# Tuning a minibinder against a bacterial CBS domain protein

The surface covered on this bacterial CBS domain-containing protein is built around two helical stretches, where nonpolar side chains sit among charged ones. Neighbouring loops, short strands and a segment near the N-terminus form its rim.

Target sequence: MFSKMNEKSASAKSRLRCREIMTDNVLTTTGVMSLRDAAQMMKDGDIGVLPVVEQKTNKLVGIVTDRDIVVRAVAVGKGADAIVAEAMTTELFTAKPDDFAFEAIRTMGERQVRRIPIVDEAGVLQGIVSMADIALEMEDEREIAETLEEISSGASFWKKG

The starting binder is a 63-residue minibinder: QEREREREGLFSLLLGALEENDEEIFTTLEFDHVERIFTLYVKDADGTVLETFTLPLDGDDNY

All structures and outcomes here come from computation, and none has been checked in the lab. Each variant is compared with the template, meaning the best design so far, and substitutions always refer to the binder. The first template is the starting design, which the model cannot place reliably on the target.

## 1. L29I + E51A

This pair is predicted to be damaging. L29I moves a side-chain branch closer to the backbone in the third strand, and E51A removes a negative charge from the fifth. Neither design docks convincingly, so contacts cannot explain the decline, and the template stays.

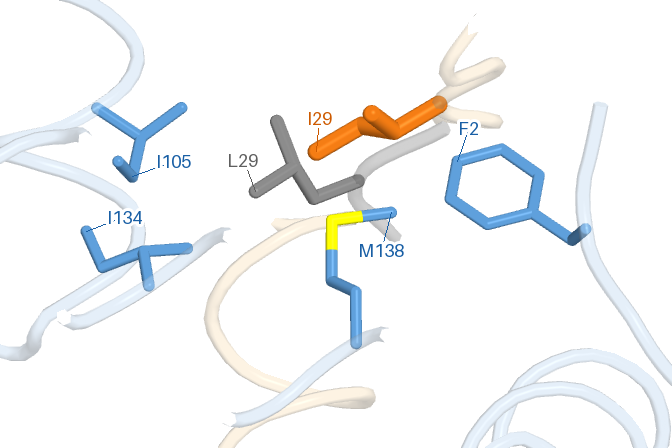
L29I near target F2, I105, I134 and M138, with the old side chain in gray, the new one in orange and target residues in blue. Here and below, any dashes link polar atoms that lie close in one sampled model; the description keeps to bonds found in a majority of the models.

## 2. H33N + F38W + L57W

The modelled interface deteriorates with these three substitutions. Bulky tryptophans enter the fourth strand and a loop, while another loop trades histidine for asparagine. Crowding is conceivable, but the placement remains too uncertain to show it. The set is dropped.

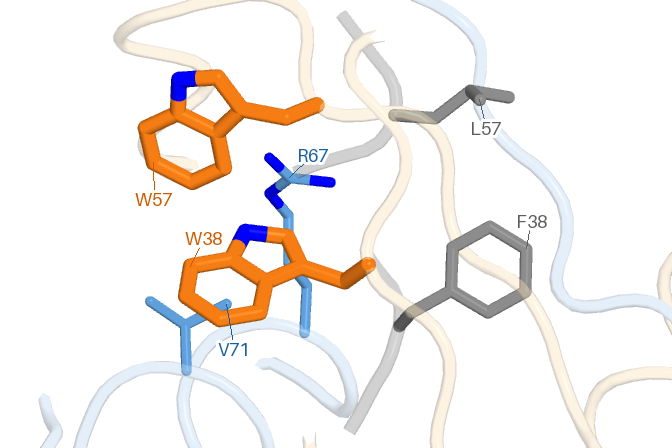
L57W and F38W with target R67 and V71, the old binder overlaid on the new pose.

## 3. L55S + G59W + Y63L

Together, these are predicted to be damaging. The fifth strand loses a hydrophobic side chain, a flexible loop glycine becomes tryptophan, and the terminal residue loses its aromatic ring. With no dependable binding mode, the cause is unresolved, and none is kept.

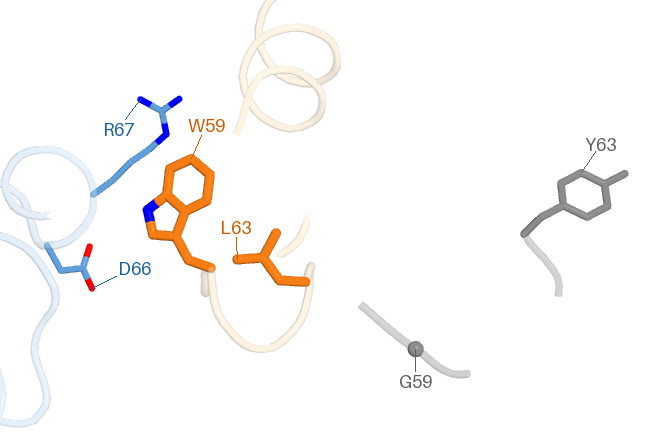
Y63L and G59W with target D66 and R67, the old binder overlaid on the new pose.

## 4. S12V

S12V is predicted to be tolerated, with no real gain. Valine generally suits a strand better than serine does, but placing it in the first strand does not settle the binder on the target. The template is unchanged.

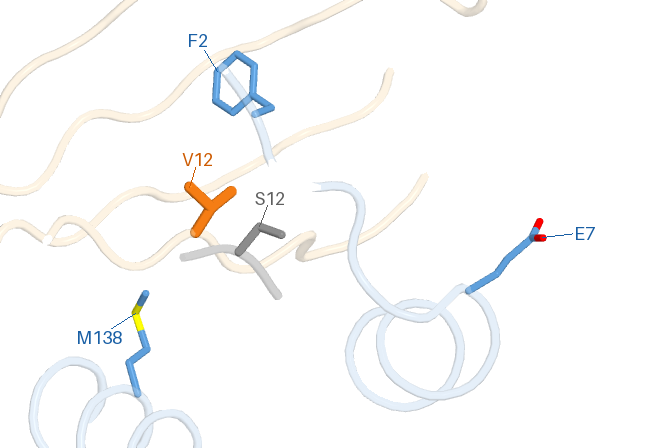
S12V with target F2, E7 and M138.

## 5. R3A + E4A

The prediction hardly moves for this pair. Two opposite charges leave the N-terminal loop, preserving the net charge, and the docking stays uncertain. The alanines are not adopted.

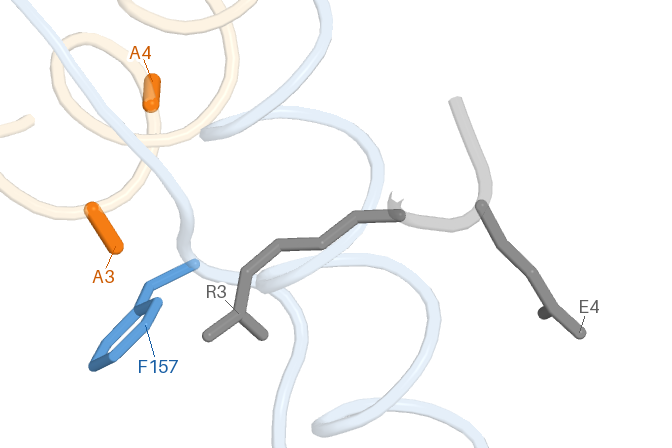
R3A and E4A with target F157, the old binder overlaid on the new pose.

## 6. E4W + Y63W

A tryptophan near each end of the chain is predicted to be tolerated. The extra aromatic surface brings no convincing placement, however, so the starting design remains the template.

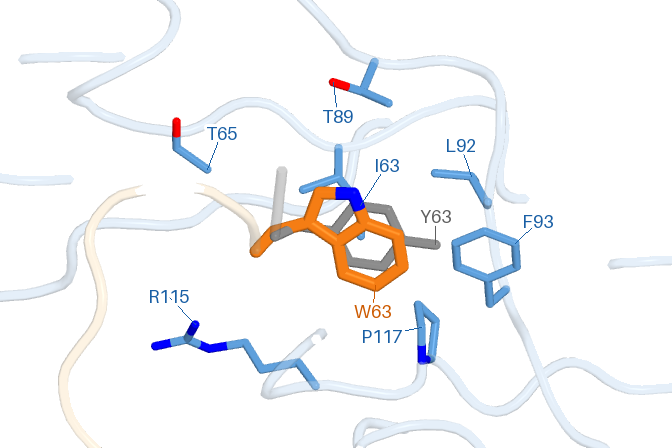
Y63W with target I63, T65, T89, L92, F93, R115 and P117.

## 7. R3F + F53Y

This combination comes out about level with the template. R3F makes the N-terminal loop more hydrophobic, and F53Y adds a hydroxyl in the fifth strand. There are still no trustworthy contacts to interpret, and the variant is set aside.

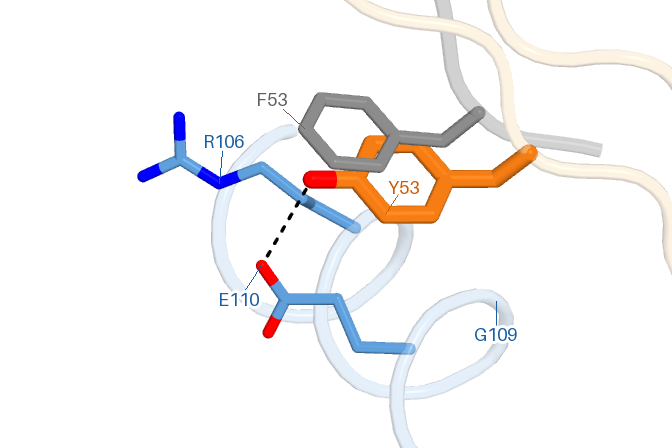
F53Y with target R106, G109 and E110.

## 8. F11L + L18F + A45K + F53Y

With these four substitutions, the modelled interface improves, and a well-defined binding mode appears. Binder L11, in the first strand, rests against target M138, E139 and R142. F18, in the second, meets target R15 and F100, while Y53 lies against target R106 and E110. Loop residue K45 makes no persistent contact.

Leucine and aromatic rings can cover the aliphatic stems of charged residues, which may suit this mixed surface. No single substitution can be credited, and F53Y brought no gain alongside R3F. All four enter the new template.

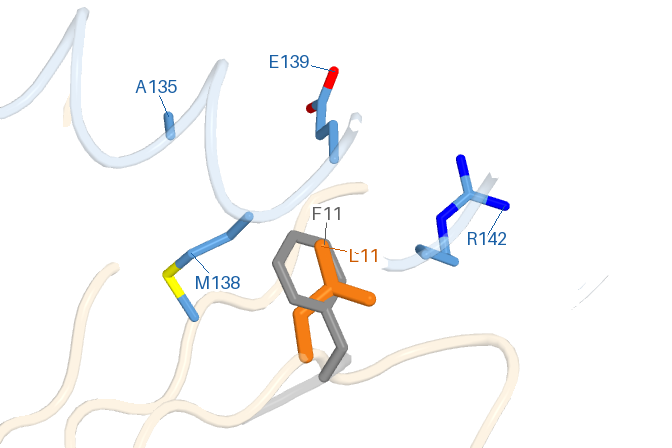
F11L with target A135, M138, E139 and R142.

## 9. L15M + L55Y

This pair is predicted to be severely damaging. In the template, loop residue L15 touches target F102 and I105 and forms a backbone hydrogen bond with target L16. Binder L55 nestles against target M108, Q112, R114 and M131.

The variant no longer docks reliably. Tyrosine may be too large for the site at 55, although the more flexible methionine at 15 could also contribute. Both are discarded.

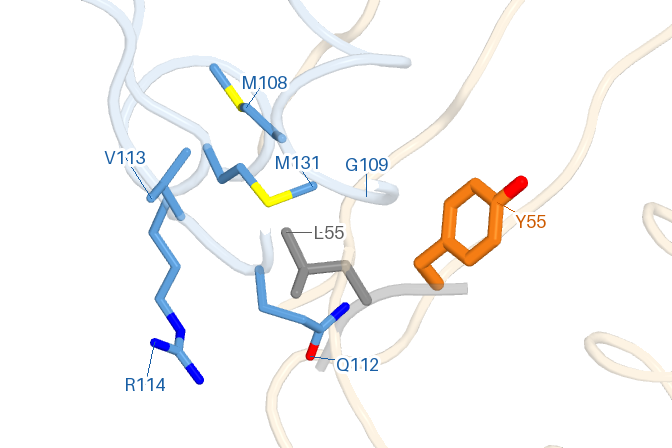
L55Y with target M108, G109, Q112, V113, R114 and M131, the variant overlaid on the earlier design's pose.

## 10. D58N

The modelled interface deteriorates sharply with D58N. Binder D58, in the C-terminal loop, only grazes target R114, yet its neutral counterpart leaves the whole placement uncertain. So light a contact does not explain the loss. The negative charge may help near the arginine or support the loop's shape, and aspartate stays.

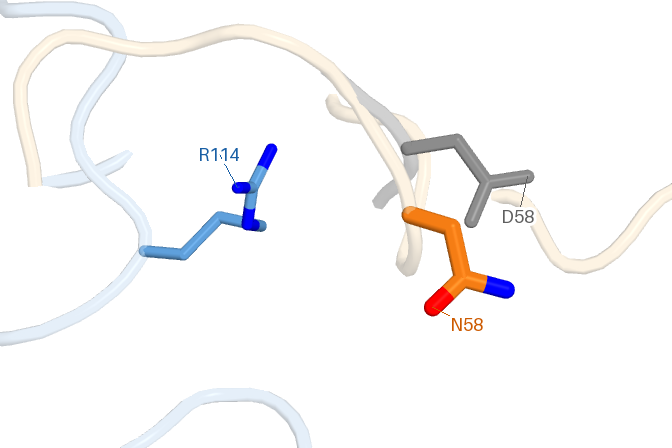
D58N beside target R114.

## 11. Y53H

Y53H is predicted to be tolerated. Histidine covers target R106 and E110 as tyrosine does, suggesting that either flat, polar ring fits. Backbone hydrogen bonds from binder P56 and L57 to target R114 disappear without a clear overall cost. With nothing gained, the template keeps Y53.

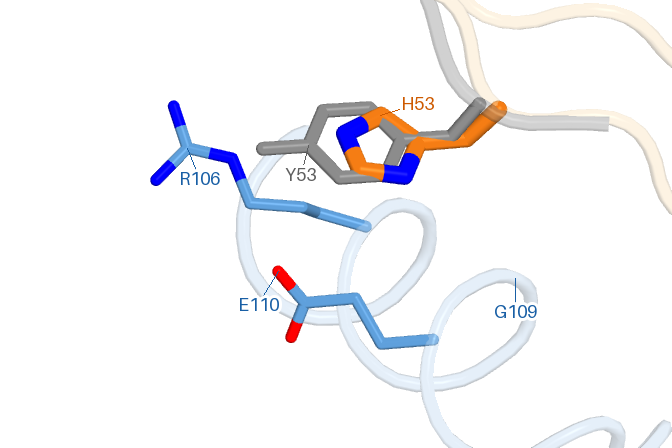
Y53H with target R106, G109 and E110.

## 12. L55I

L55I is predicted to be strongly advantageous. Where leucine reaches target M108, Q112, R114 and M131, isoleucine concentrates on M108 and G109. Binder D61 gains contact with target Q112, while binder F18 leaves target F100 and P56 loses its hydrogen bond to target R114.

Isoleucine favors strands, and its shape may sit better against the helix where G109 offers no side chain. That is an inference, but the gain does belong to this one substitution, which joins the template.

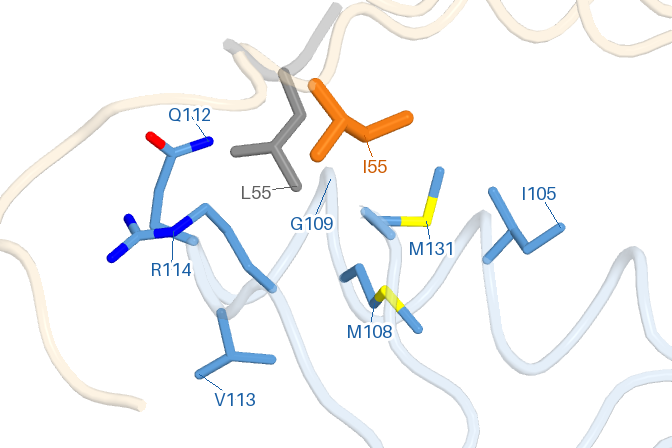
L55I with target I105, M108, G109, Q112, V113, R114 and M131.

## 13. A17E + L40F

Here the modelled interface deteriorates heavily, and the binder shifts. Loop residue A17 forms backbone hydrogen bonds with target K13 and S14, whereas E17 merely rests against K13. In the fourth strand, L40 touches target F102, I105 and R106, but F40 misses F102.

The backbone bond between binder L15 and target L16 also goes. New contacts, including a salt bridge from binder E51 to target R106, do not compensate. The larger ring may displace the sheet, or glutamate may upset the backbone pairing. Neither is kept.

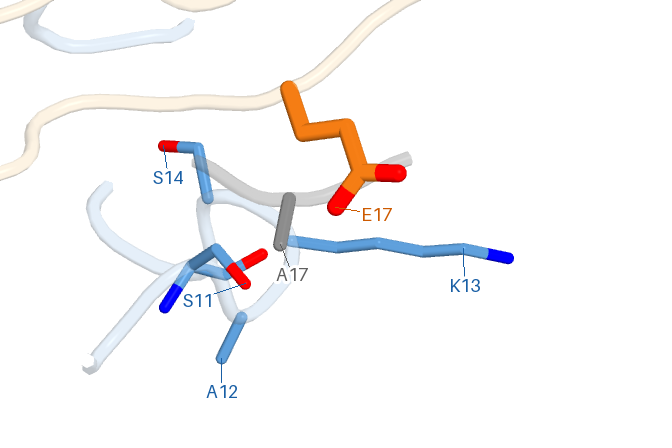
A17E with target S11, A12, K13 and S14.

## 14. L13I + T27P

These two are predicted to be advantageous. Each keeps its partner: position 13 in the first strand touches target M138, and position 27 in the third touches target F102. Proline offers that aromatic ring a nonpolar face in place of threonine's hydroxyl.

Elsewhere, binder F18 engages target F100 and F102, and E20 forms a salt bridge with target R106. Backbone bonds from binder L15 to target L16 and from A17 to target S14 are lost. Better seating around F102 may outweigh them, though the two substitutions cannot be separated. Both carry forward.

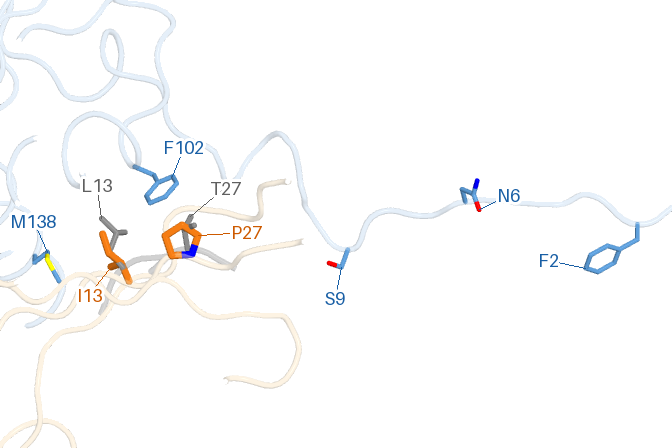
L13I and T27P with target F2, N6, S9, F102 and M138.

## 15. E20L + F26Y + F38L + Y63D

This set is predicted to be very damaging. E20L reduces the salt bridge with target R106 to a glancing touch. F38L keeps target M131 and picks up M138, but gives up I134 and A135. Position 26 has no lasting target contact either way.

Binder Y63 sits among target I63, T89, L92, V113 and R115 and hydrogen-bonds to the backbone of F93, with further bonds to R114 and R115. Aspartate holds none of this, plausibly because it is short and charged in a largely nonpolar pocket. Any of these losses could matter, and the template stands.

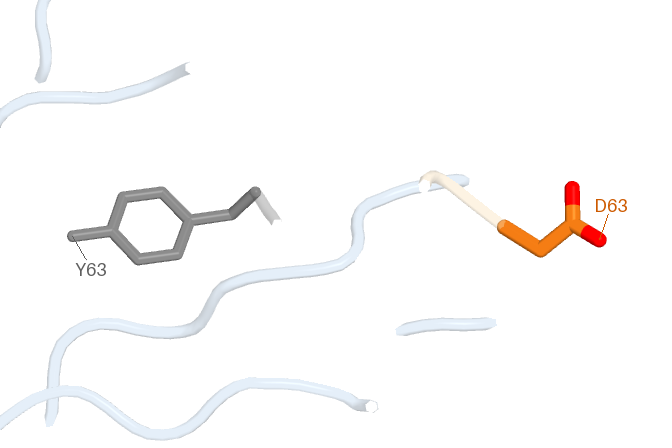
Y63D with the old binder overlaid on the new pose and no target residue close enough to draw.

## 16. L15F + F31Y + D61S

The modelled interface improves with this trio. Binder F15 keeps leucine's partners, target F102 and I105, with a broader ring. In the third strand, Y31 retains target A135 and M138 and adds a hydrogen bond to E139, the sort of bond a hydroxyl makes possible. Loop position 61 goes from brushing target R67 to resting against R114.

Binder H33 also reaches target R142. On the other hand, L40 and V42 lose target F102, and E20 approaches the like-charged target E103. The gain belongs to the group, and all three are kept.

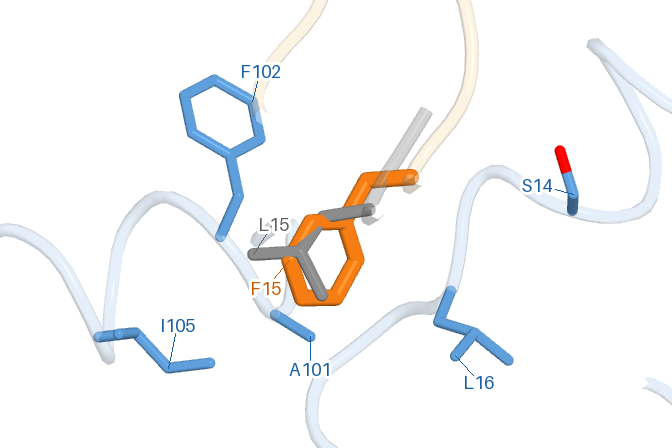
L15F with target S14, L16, A101, F102 and I105.

## What the predictions favor on this target

Variant 16 is the best design overall, with a confidently modelled interface and a large predicted advantage over the start. It carries F11L + L13I + L15F + L18F + T27P + F31Y + A45K + F53Y + L55I + D61S.

Final sequence: QEREREREGLLSILFGAFEENDEEIFPTLEYDHVERIFTLYVKDKDGTVLETYTIPLDGDSNY

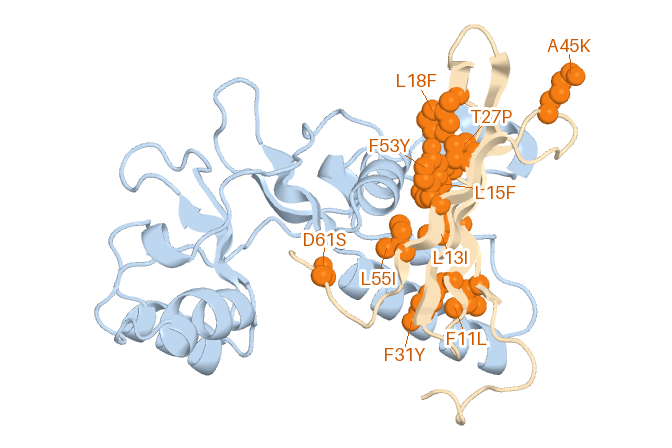
The final complex, with the target in pale blue, the binder in pale orange and side chains that differ from the start as orange spheres.

The predictions favor nonpolar cover over both helices. Binder F15, F18, I25 and P27 surround target F102, while L29 and L40 meet target I105. Isoleucine at 55, against target M108 and G109, is the best-supported single choice. On the other helix, binder L11 and I13 cover target M138, and F38 covers M131, I134 and A135.

At the edges, the models favor polar partners: binder E20 and E51 for target R106, Y31 for target E139, and tyrosine or histidine at 53. The binder backbone from 56 to 59 hydrogen-bonds to target R114, and Y63 fills the pocket beside target L92.

The clearest substitution to avoid is D58N. Larger rings at 40 or 55, glutamate at 17, and loss of E20, F38 or Y63 also deserve caution, although each was predicted to be damaging only in combination with other changes.